Client: The target is ferredoxin from Oscillibacter: MRHTSLAAPFLWDGANFFQNRRNAMNATVNESCIGCGLCAGNCPEVFSMGDDGFAHGGEVPDGMLDAAQSARDECPVSAISIG

The starting antibody Fv is: VH: DVQLQESGPSLVKPSQTLSLTCSVTGDSITRAVLSWIRKFPGNRLEYMGYVLSSGKSRYNPSLKSRISITRDTSKNQYYLDLNSVTTEDTATYYCANYPTGYWGQGTLVTVSA VL: DIVLTQSPATLSVTPGNSVSLSCRASQSVYNQLHWYQQKSHESPRLLIKFATLRESGIPSRFSGSGSGTDFTLSINSVETEDFGMYFCQQISRNSVTFGGGTKLEIK

Folding the sequences together gives this model.
Amino acid sequence: MRHTSLAAPFLWDGANFFQNRRNAMNATVNESCIGCGLCAGNCPEVFSMGDDGFAHGGEVPDGMLDAAQSARDECPVSAISIG
Amino acid sequence: DVQLQESGPSLVKPSQTLSLTCSVTGDSITRAVLSWIRKFPGNRLEYMGYVLSSGKSRYNPSLKSRISITRDTSKNQYYLDLNSVTTEDTATYYCANYPTGYWGQGTLVTVSA
Amino acid sequence: DIVLTQSPATLSVTPGNSVSLSCRASQSVYNQLHWYQQKSHESPRLLIKFATLRESGIPSRFSGSGSGTDFTLSINSVETEDFGMYFCQQISRNSVTFGGGTKLEIK
């Protein structure tokens, strides 16, 4: 449905307010990062090491939330947030 | 700066437990992840595992049944225990900062009857 | 396990010439590839981290390149102090492995 369509304006075309996205979960790495690389090594689908020598996070793919949360919890300086 | 020093016996008999200590100094490393790596005769390096600041450890699956890596934060010491050793465990053992960085001087452990 | 294959196993070079050392991973390790030097009777020394980032204190003649599965350590104008073993290391997917090493020796 949505179906179609359309509309129901009070139905919101926006009603096609299906969870598009909602809320893709996103991981961020703050300035406390020390560049150890642990998160990027353990969860490379979400974290990567940049040219600056620090970790950077991104969108958490479906099925990777547990791994991303584990990487967050294992960060030795607690620099990772997921939300 | 960070300094790491391995200590322990240089000779262990087969079937015994190899026990080593890594003593660590340095402010920036105190919350770091500490690893054990060994170098066999013939220059092959093997990563053994690490321990997190939380105390949780992860191990090379090939060693999982006989390895333990632990720490004592009050002493800034980290420990390697490798059970049921054989002569194939003869190697130079290093502690090092995970995943990269500072390595200890290494200590040769010979397993011999 | 992710296998790292280093080539060549031994590389003979006259000081002053440049060399390239190869490390190939059996599957992508992203940029989680590090290079170490180990001279006789010394501990390994980190040269390059995360494929391309030279560690502090490492001479500029050392450089790293590559991503994914194919990585290169380059040494421009090899000096006599550079002879020894060179290892690559990957850290990806809860796995840490080392390559078999390349011995850099004087020709």
């Amino acid at each position: 449905m949505r179906h179609t369509s359309l509309a129901a304006p009070f139905l919101w075309d926006g009603a096609n307010f299906f969870q598009n996205r909602r809320n893709a979960m996103n991981a961020t790495v703050n300035e406390s990062c020390i560049g150890c690389g642990l998160c990027a090594g353990n969860c490379p689908e979400v974290f990567s090491m940049g040219d600056d020598g620090f970790a950077h996070g991104g969108e958490v793919p479906d099925g990777m939330l547990d791994a991303a949360q584990s990487a967050r919890d294992e960060c030795p300086v607690s620099a990772i947030s997921i939300g | 700066d960070v300094q790491l020093q391995e200590s322990g016996p240089s000779l262990v008999k087969p079937s015994q437990t190899l026990s080593l200590t890594c003593s660590v100094t340095g402010d920036s490393i105190t919350r770091a992840v500490l690893s054990w790596i060994r170098k066999f005769p013939g220059n092959r390096l093997e990563y053994m595992g690490y321990v997190l600041s939380s105390g949780k450890s992860r191990y090379n699956p090939s060693l999982k049944s006989r390895i333990s890596i632990t720490r004592d934060t009050s002493k800034n010491q980290y420990y390697l225990d490798l059970n049921s050793v054989t002569t194939e465990d003869t190697a130079t053992y290093y502690c090092a900062n995970y995943p990269t960085g500072y390595w200890g001087q290494g200590t040769l452990v010979t397993v011999s009857a | 396990d992710i296998v790292l294959t280093q080539s060549p196993a031994t590389l003979s070079v006259t000081p002053g010439n440049s060399v390239s050392l190869s490390c190939r991973a059996s599957q992508s390790v992203y940029n989680q590839l590090h290079w170490y030097q180990q001279k006789s009777h010394e501990s390994p020394r980190l040269l390059i981290k995360f494929a391309t980032l030279r560690e502090s204190g490492i001479p500029s003649r050392f450089s790293g390149s590559g991503s994914g599965t194919d990585f290169t350590l380059s040494i421009n104008s090899v000096e006599t102090e550079d002879f020894g073993m060179y290892f690559c290391q990957q850290i990806s997917r809860n796995s840490v492995t080392f390559g078999g090493g390349t011995k850099l020796e004087i020709k």

Consultant: All structures and binding outcomes here are computed predictions, not measurements.

Client: Numbering each chain sequentially, with H: for heavy, L: for light and no prefix for the target, what does H:S57A + H:Y98F + L:N94L do?

Consultant: The modelled interface improves, and this design becomes the template. Without its hydroxyl, H:F98 in CDR-H3 touches C36 as well as L38, plausibly suiting that nonpolar patch. L:L94 loses the contact with N42, and H:57 has no stable contact either way. No substitution can be credited alone.

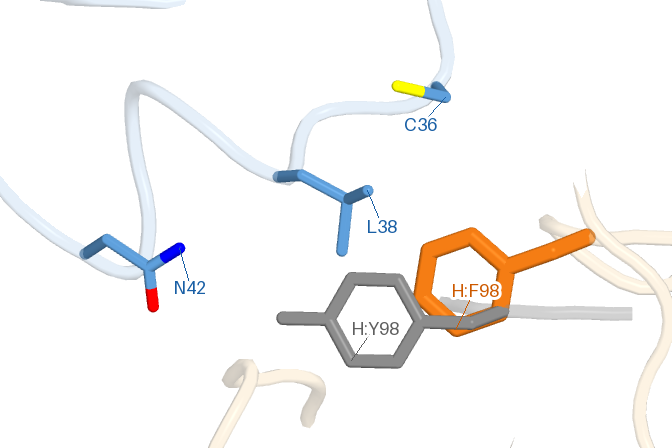
H:Y98F (old side chain gray, new orange) with target C36, L38 and N42 (blue). Throughout, dashed lines are the polar contacts of just the one model drawn; the text goes by what most predictions agree on, which may be fewer bonds.

Client: What about H:Y50K + H:K56R + H:R58N?

Consultant: They are predicted to destabilize the complex greatly, leaving no reliable pose. In the template's CDR-H2, H:Y50 rests on L38, while H:K56 and H:R58 form salt bridges with E74. Placing charge beside leucine and removing a bridge may both hurt.

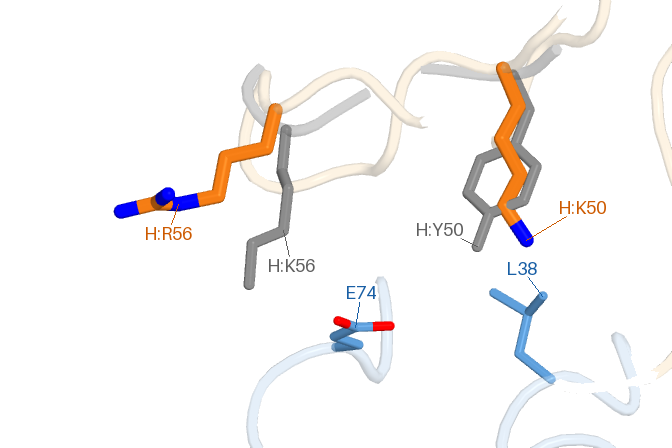
H:Y50K + H:K56R overlaid on the template pose, with L38 and E74.

Client: And H:I29F + H:Y50I + H:F98L?

Consultant: The modelled interaction gets much weaker, and the binder's placement is uncertain. Smaller side chains replace the rings covering L38 and C36, probably loosening the packing. H:I29 has no stable target contact to lose.

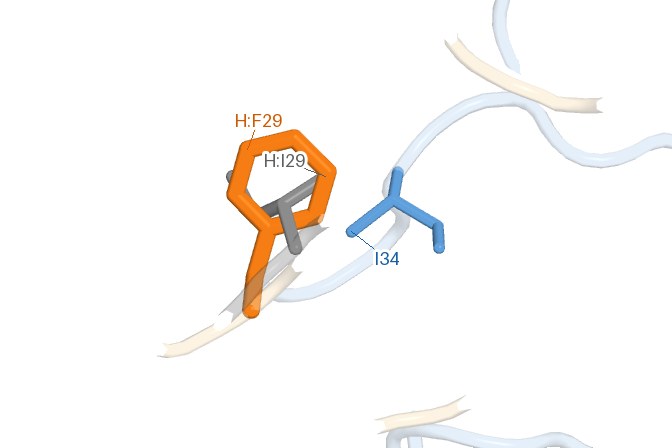
H:I29F with target I34.

Client: How does H:P99K + L:F50D + L:S92Q fare?

Consultant: The modelled interface deteriorates sharply, with no dependable pose. In the template, H:P99 meets C36, L:F50 covers G35, G37 and M49, and L:S92 grazes N42. The new charges likely suit this uncharged surface poorly.

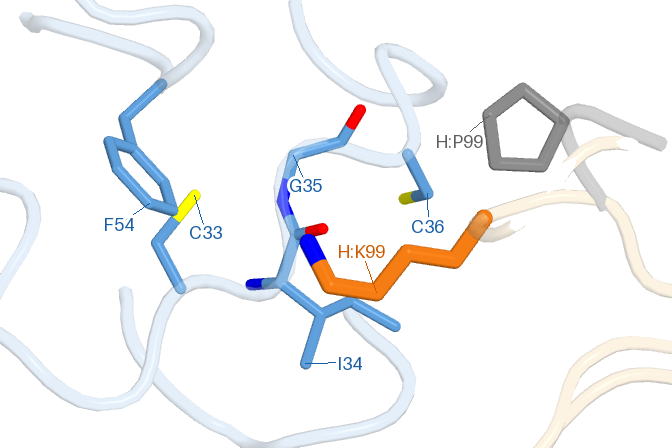
H:P99K overlaid on the template pose, with I34, G35 and C36.

Client: What happens with H:I29L + H:K56Y + L:R93H?

Consultant: The modelled interaction weakens greatly, and no clear pose emerges. Tyrosine cannot keep H:K56's salt bridge to E74, and histidine may disturb L:R93's packing against N42. H:29 lies outside the template's contacts.

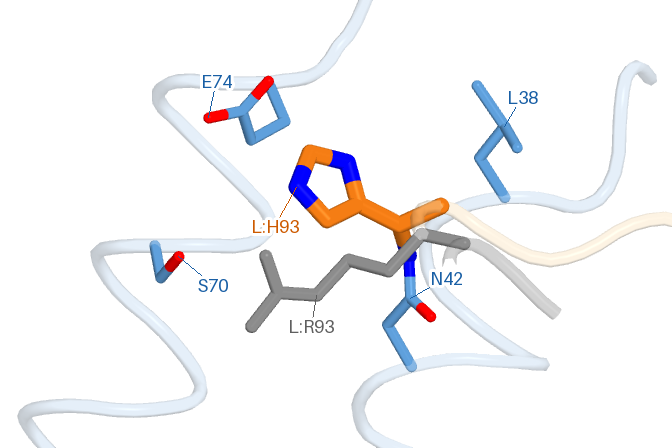
L:R93H with L38, N42, S70 and E74.

Client: And H:L52R + L:Y30R + L:I91K?

Consultant: These are predicted to destabilize the complex severely. The original residues touch E74, P44 and, faintly, G41, respectively. Long cationic replacements may fit badly, even near acidic E74, but there is no trustworthy pose to confirm this.

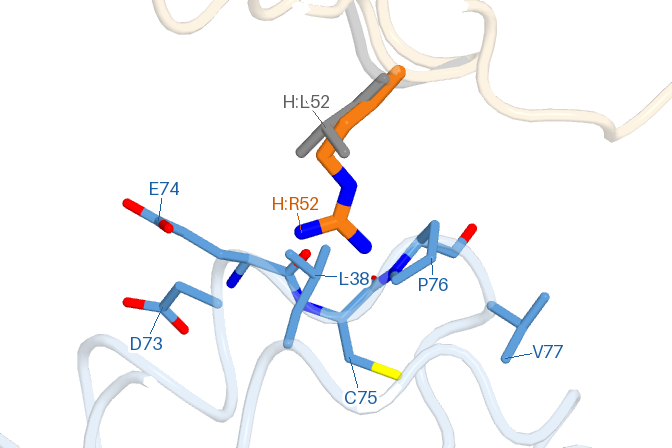
H:L52R overlaid on the template pose, with D73, E74 and P76.

Client: What does H:S53P + L:I91F + L:S92V do?

Consultant: The modelled interaction gets stronger, making this the template. H:P53 rests against P76, which serine only brushes. In CDR-L3, L:F91 spreads over helical L38, G41 and N42, where isoleucine just grazes G41. This fuller packing may explain the gain. L:V92 trades a faint N42 contact for one with G41. Elsewhere, L:R93 gains P44, while L:Q32 loses its hydrogen bond to G37's backbone.

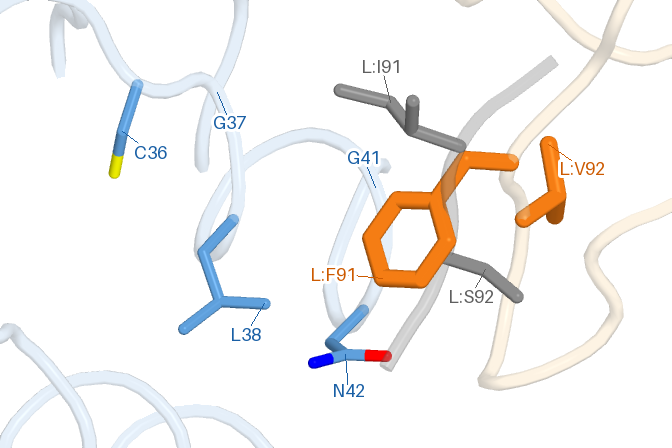
L:I91F + L:S92V with L38, G41 and N42.

Client: How about H:A32D + H:P99L + L:L53T?

Consultant: The modelled interface deteriorates badly. H:L99 keeps C36 and adds I34, but L:T53 loses D51, and H:32 still has no stable contact. Losing proline's rigidity or adding an unpaired charge might outweigh the extra packing.

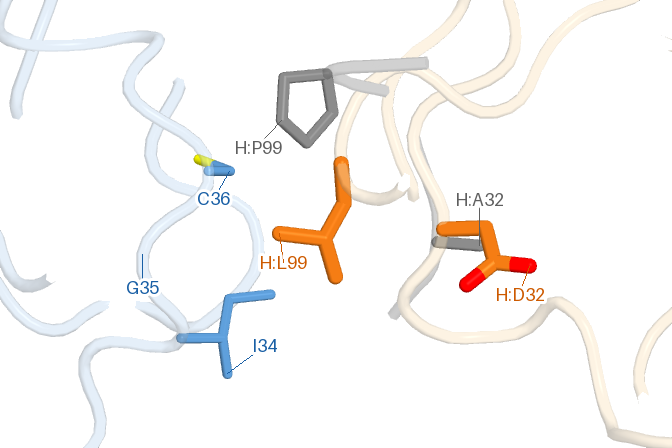
H:P99L + H:A32D with I34, G35 and C36.

Client: And H:Y50Q + L:F50L + L:F91R?

Consultant: The modelled interaction becomes far weaker, with the pose unresolved. The design removes the rings lying on L38, on G37 and M49, and across G41 and N42. Flat aromatics probably match this glycine-rich surface better than flexible replacements.

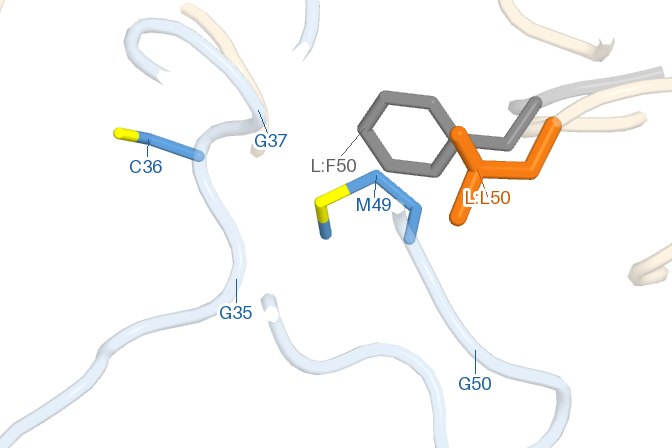
L:F50L overlaid on the template pose, with G37 and M49.

Client: What comes of L:N31Y + L:L53V + L:R93N?

Consultant: They are predicted to destabilize the complex greatly, and the binder cannot be placed reliably. Likely casualties include L:N31's hydrogen bond to M49's backbone and L:L53's packing against D51. The template's L:R93 bonds backbone to backbone with G41, touches P44 and forms a salt bridge with E45, which neutral asparagine cannot reproduce.

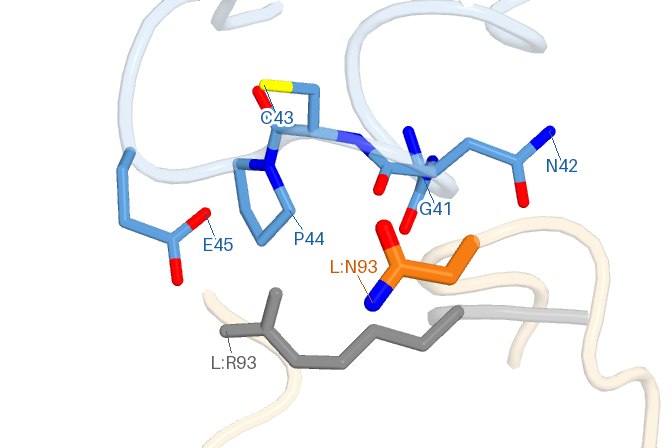
L:R93N overlaid on the template pose, with G41, P44 and E45.

Client: And H:L34W + H:R58Y + H:P99L?

Consultant: The modelled interface deteriorates steeply. Both salt bridges to E74 vanish, and a new hydrogen bond from H:S54 seems poor compensation. H:L99 trades C36 for L38, and H:34 stays out of contact. L:L94 also loses the backbone hydrogen bond to N42 that it makes in this template.

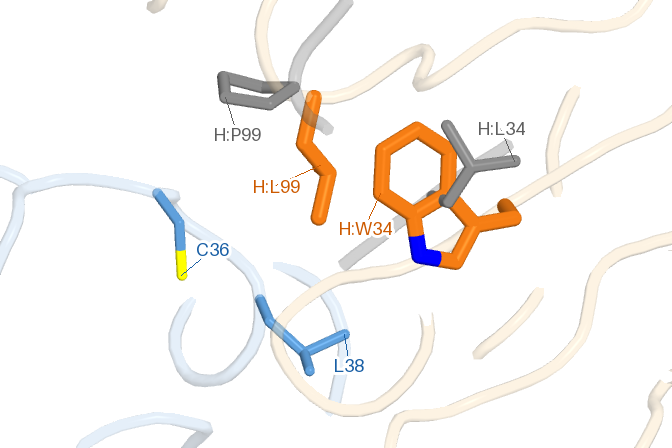
H:P99L + H:L34W with C36 and L38.

Client: How does H:Y50L + H:F98L + H:P99N do?

Consultant: The modelled interaction gets weaker. The leucines lose L38 and C36 respectively, apparently lacking the rings' reach, while H:N99 retains C36. H:P53 gains L38 and H:S54 bonds to E74, but the E74 salt bridges and L:L94's bond to N42 disappear.

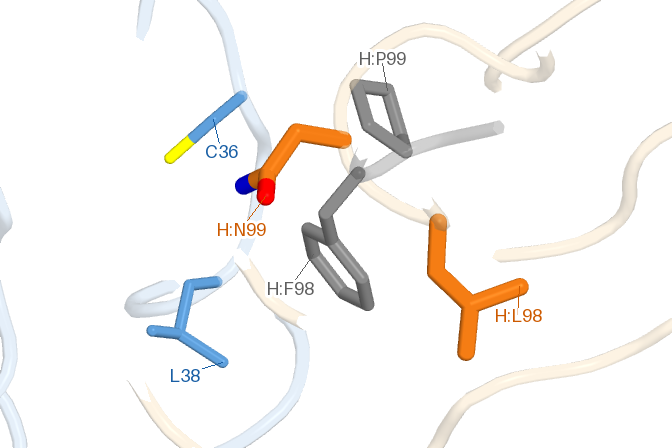
H:P99N + H:F98L with C36 and L38.

Client: What about L:Y30F + L:L53H + L:R93I?

Consultant: A large destabilization of the complex is predicted, without a credible pose. Isoleucine cannot pair with E45 as L:R93 does, which may contribute. The effects on L:30's contact with P44 and L:53's with D51 remain unclear.

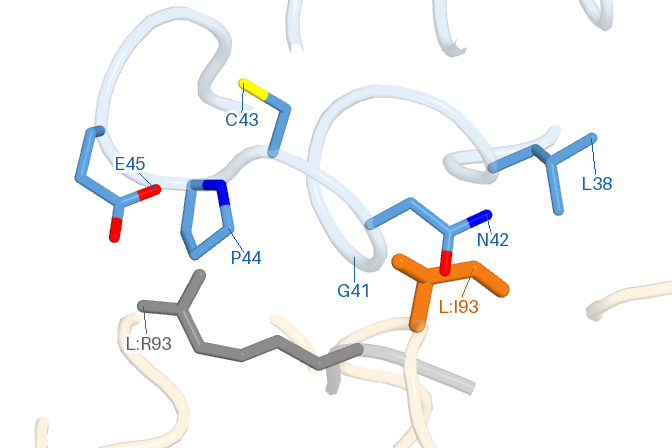
L:R93I overlaid on the template pose, with G41, P44 and E45.

Client: And H:P99L + L:F50L + L:R93K?

Consultant: The modelled interface deteriorates greatly. Lysine preserves L:R93's contacts, but L:L50 keeps only M49, and H:L99 leaves C36 for G37 and L38. The binder shifts and loses both E74 salt bridges, which new hydrogen bonds to E74 and A40 apparently cannot offset.

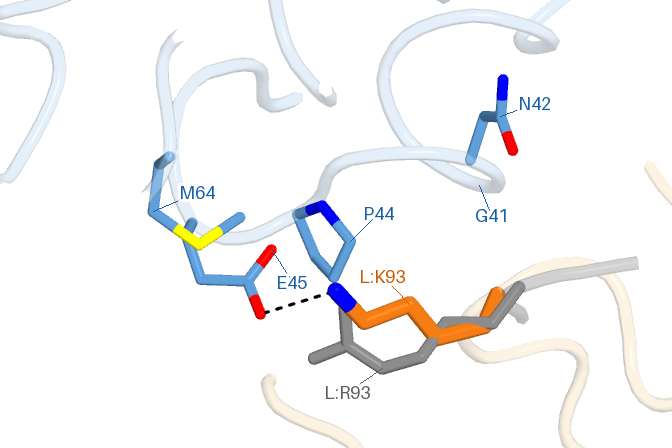
L:R93K with G41, P44 and E45.

Client: What does L:L53I + L:V92S + L:L94G do?

Consultant: The modelled interaction is essentially unchanged, so the template stays. L:I53 still meets D51, and L:92 still grazes G41. L:G94 gives up the hydrogen bond and packing with N42, merely brushing it and G41, which suggests these contacts are dispensable.

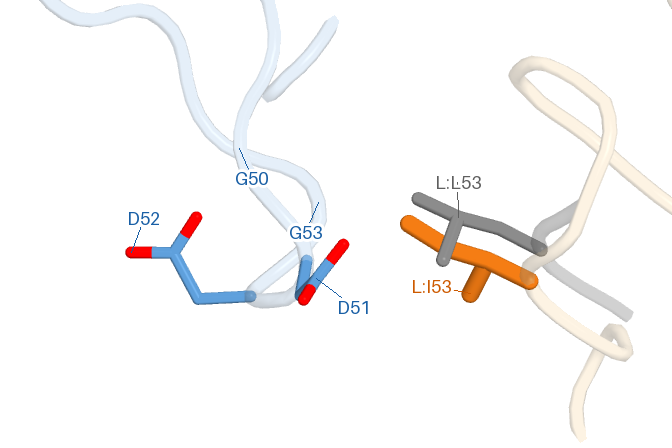
L:L53I with G50, D51 and D52.

Client: And H:K56E + L:F91Y + L:V92A?

Consultant: This design is predicted to destabilize the complex strongly. H:E56 loses the bridge to E74 and may repel it. In a shifted pose, L:Y91 leaves L38, G41 and N42 for C36 and G37, hydrogen-bonding to C36's backbone. L:A92 still skims G41, while L:L94's bond to N42 breaks.

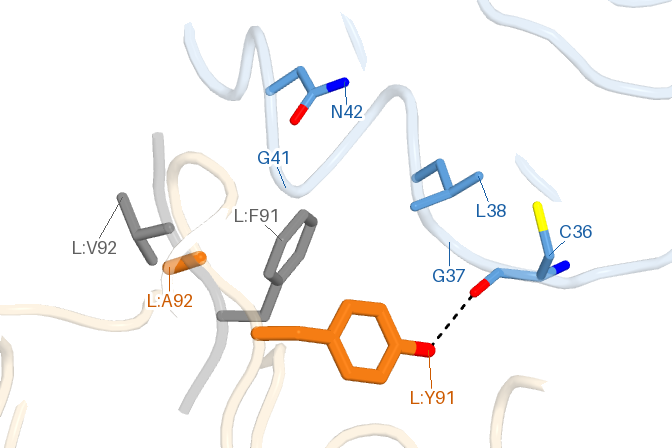
L:F91Y + L:V92A with C36, G37 and G41.

Client: How about H:P53D + L:N31P + L:L53K?

Consultant: The modelled interaction gets far weaker. The substituted positions lose P76, M49 and D51 respectively: proline cannot donate asparagine's hydrogen bond, and lysine finds no salt bridge. The binder also moves, shedding packing against E74, P44 and A40.

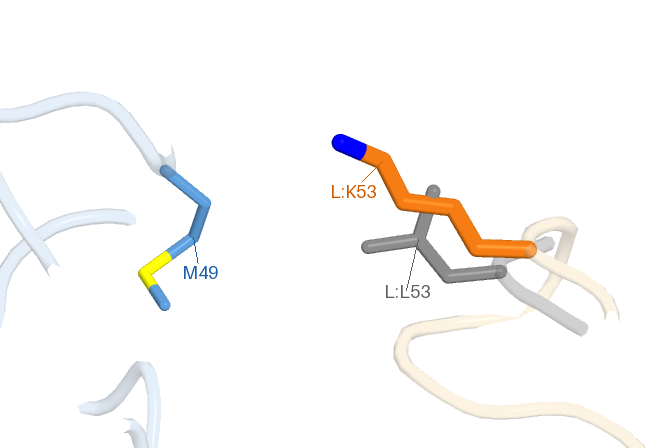
L:L53K with M49, the template binder overlaid on the new pose.

Client: And H:L52K + L:Q32Y + L:F50E?

Consultant: The modelled interface deteriorates severely, leaving the pose uncertain. Charges replace H:L52 against E74 and L:F50 against G37 and M49, probably spoiling the packing. Tyrosine may also crowd A40 and G41, where L:Q32 fits.

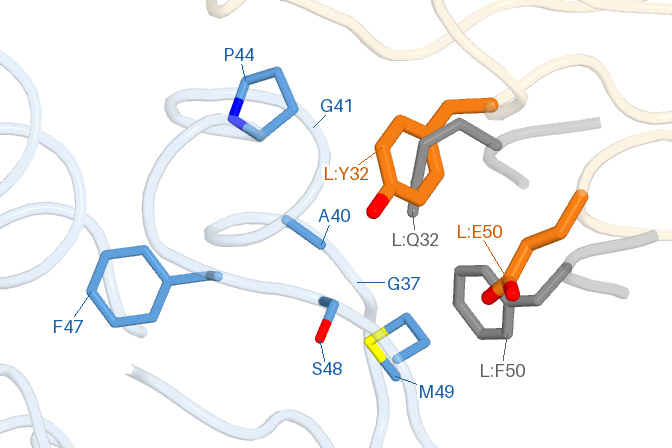
L:Q32Y + L:F50E with G37, A40, G41 and M49.

Client: Which design is best overall?

Consultant: The one carrying H:S53P + H:S57A + H:Y98F + L:I91F + L:S92V + L:N94L. Its modelled interface improves on the start and is predicted with moderate confidence. Its sequence is: VH: DVQLQESGPSLVKPSQTLSLTCSVTGDSITRAVLSWIRKFPGNRLEYMGYVLPSGKARYNPSLKSRISITRDTSKNQYYLDLNSVTTEDTATYYCANFPTGYWGQGTLVTVSA VL: DIVLTQSPATLSVTPGNSVSLSCRASQSVYNQLHWYQQKSHESPRLLIKFATLRESGIPSRFSGSGSGTDFTLSINSVETEDFGMYFCQQFVRLSVTFGGGTKLEIK

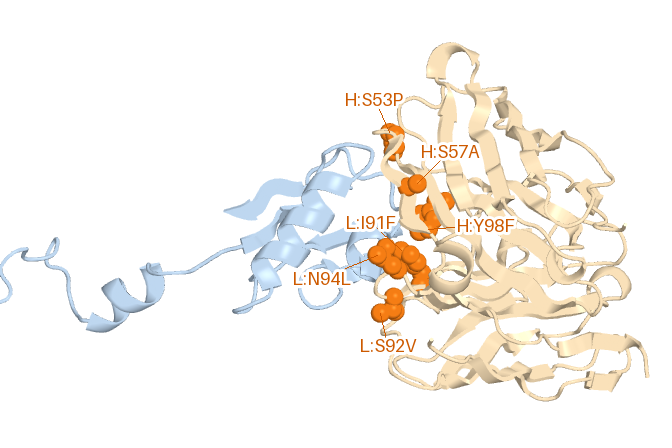
The final complex, target pale blue and binder pale orange, with substituted side chains as orange spheres.

Client: What does this target want from a binder?

Consultant: The predictions favor aromatic rings at H:50, H:98, L:50 and L:91, covering the stretch from C36 to N42, plus M49. They favor prolines at H:53 and H:99 against P76 and C36, and positive side chains at H:56 and H:58 for E74 and at L:93 for E45. Around these, H:L52, L:Y30, L:Q32 and leucine or isoleucine at L:53 supply packing, while L:N31 bonds to M49's backbone. L:92 and L:94 appear tolerant of small residues.

They disfavor charges at packing positions, smaller replacements for the central rings, and loss of the salt bridges. Because substitutions always come in groups here, each positional preference remains an inference.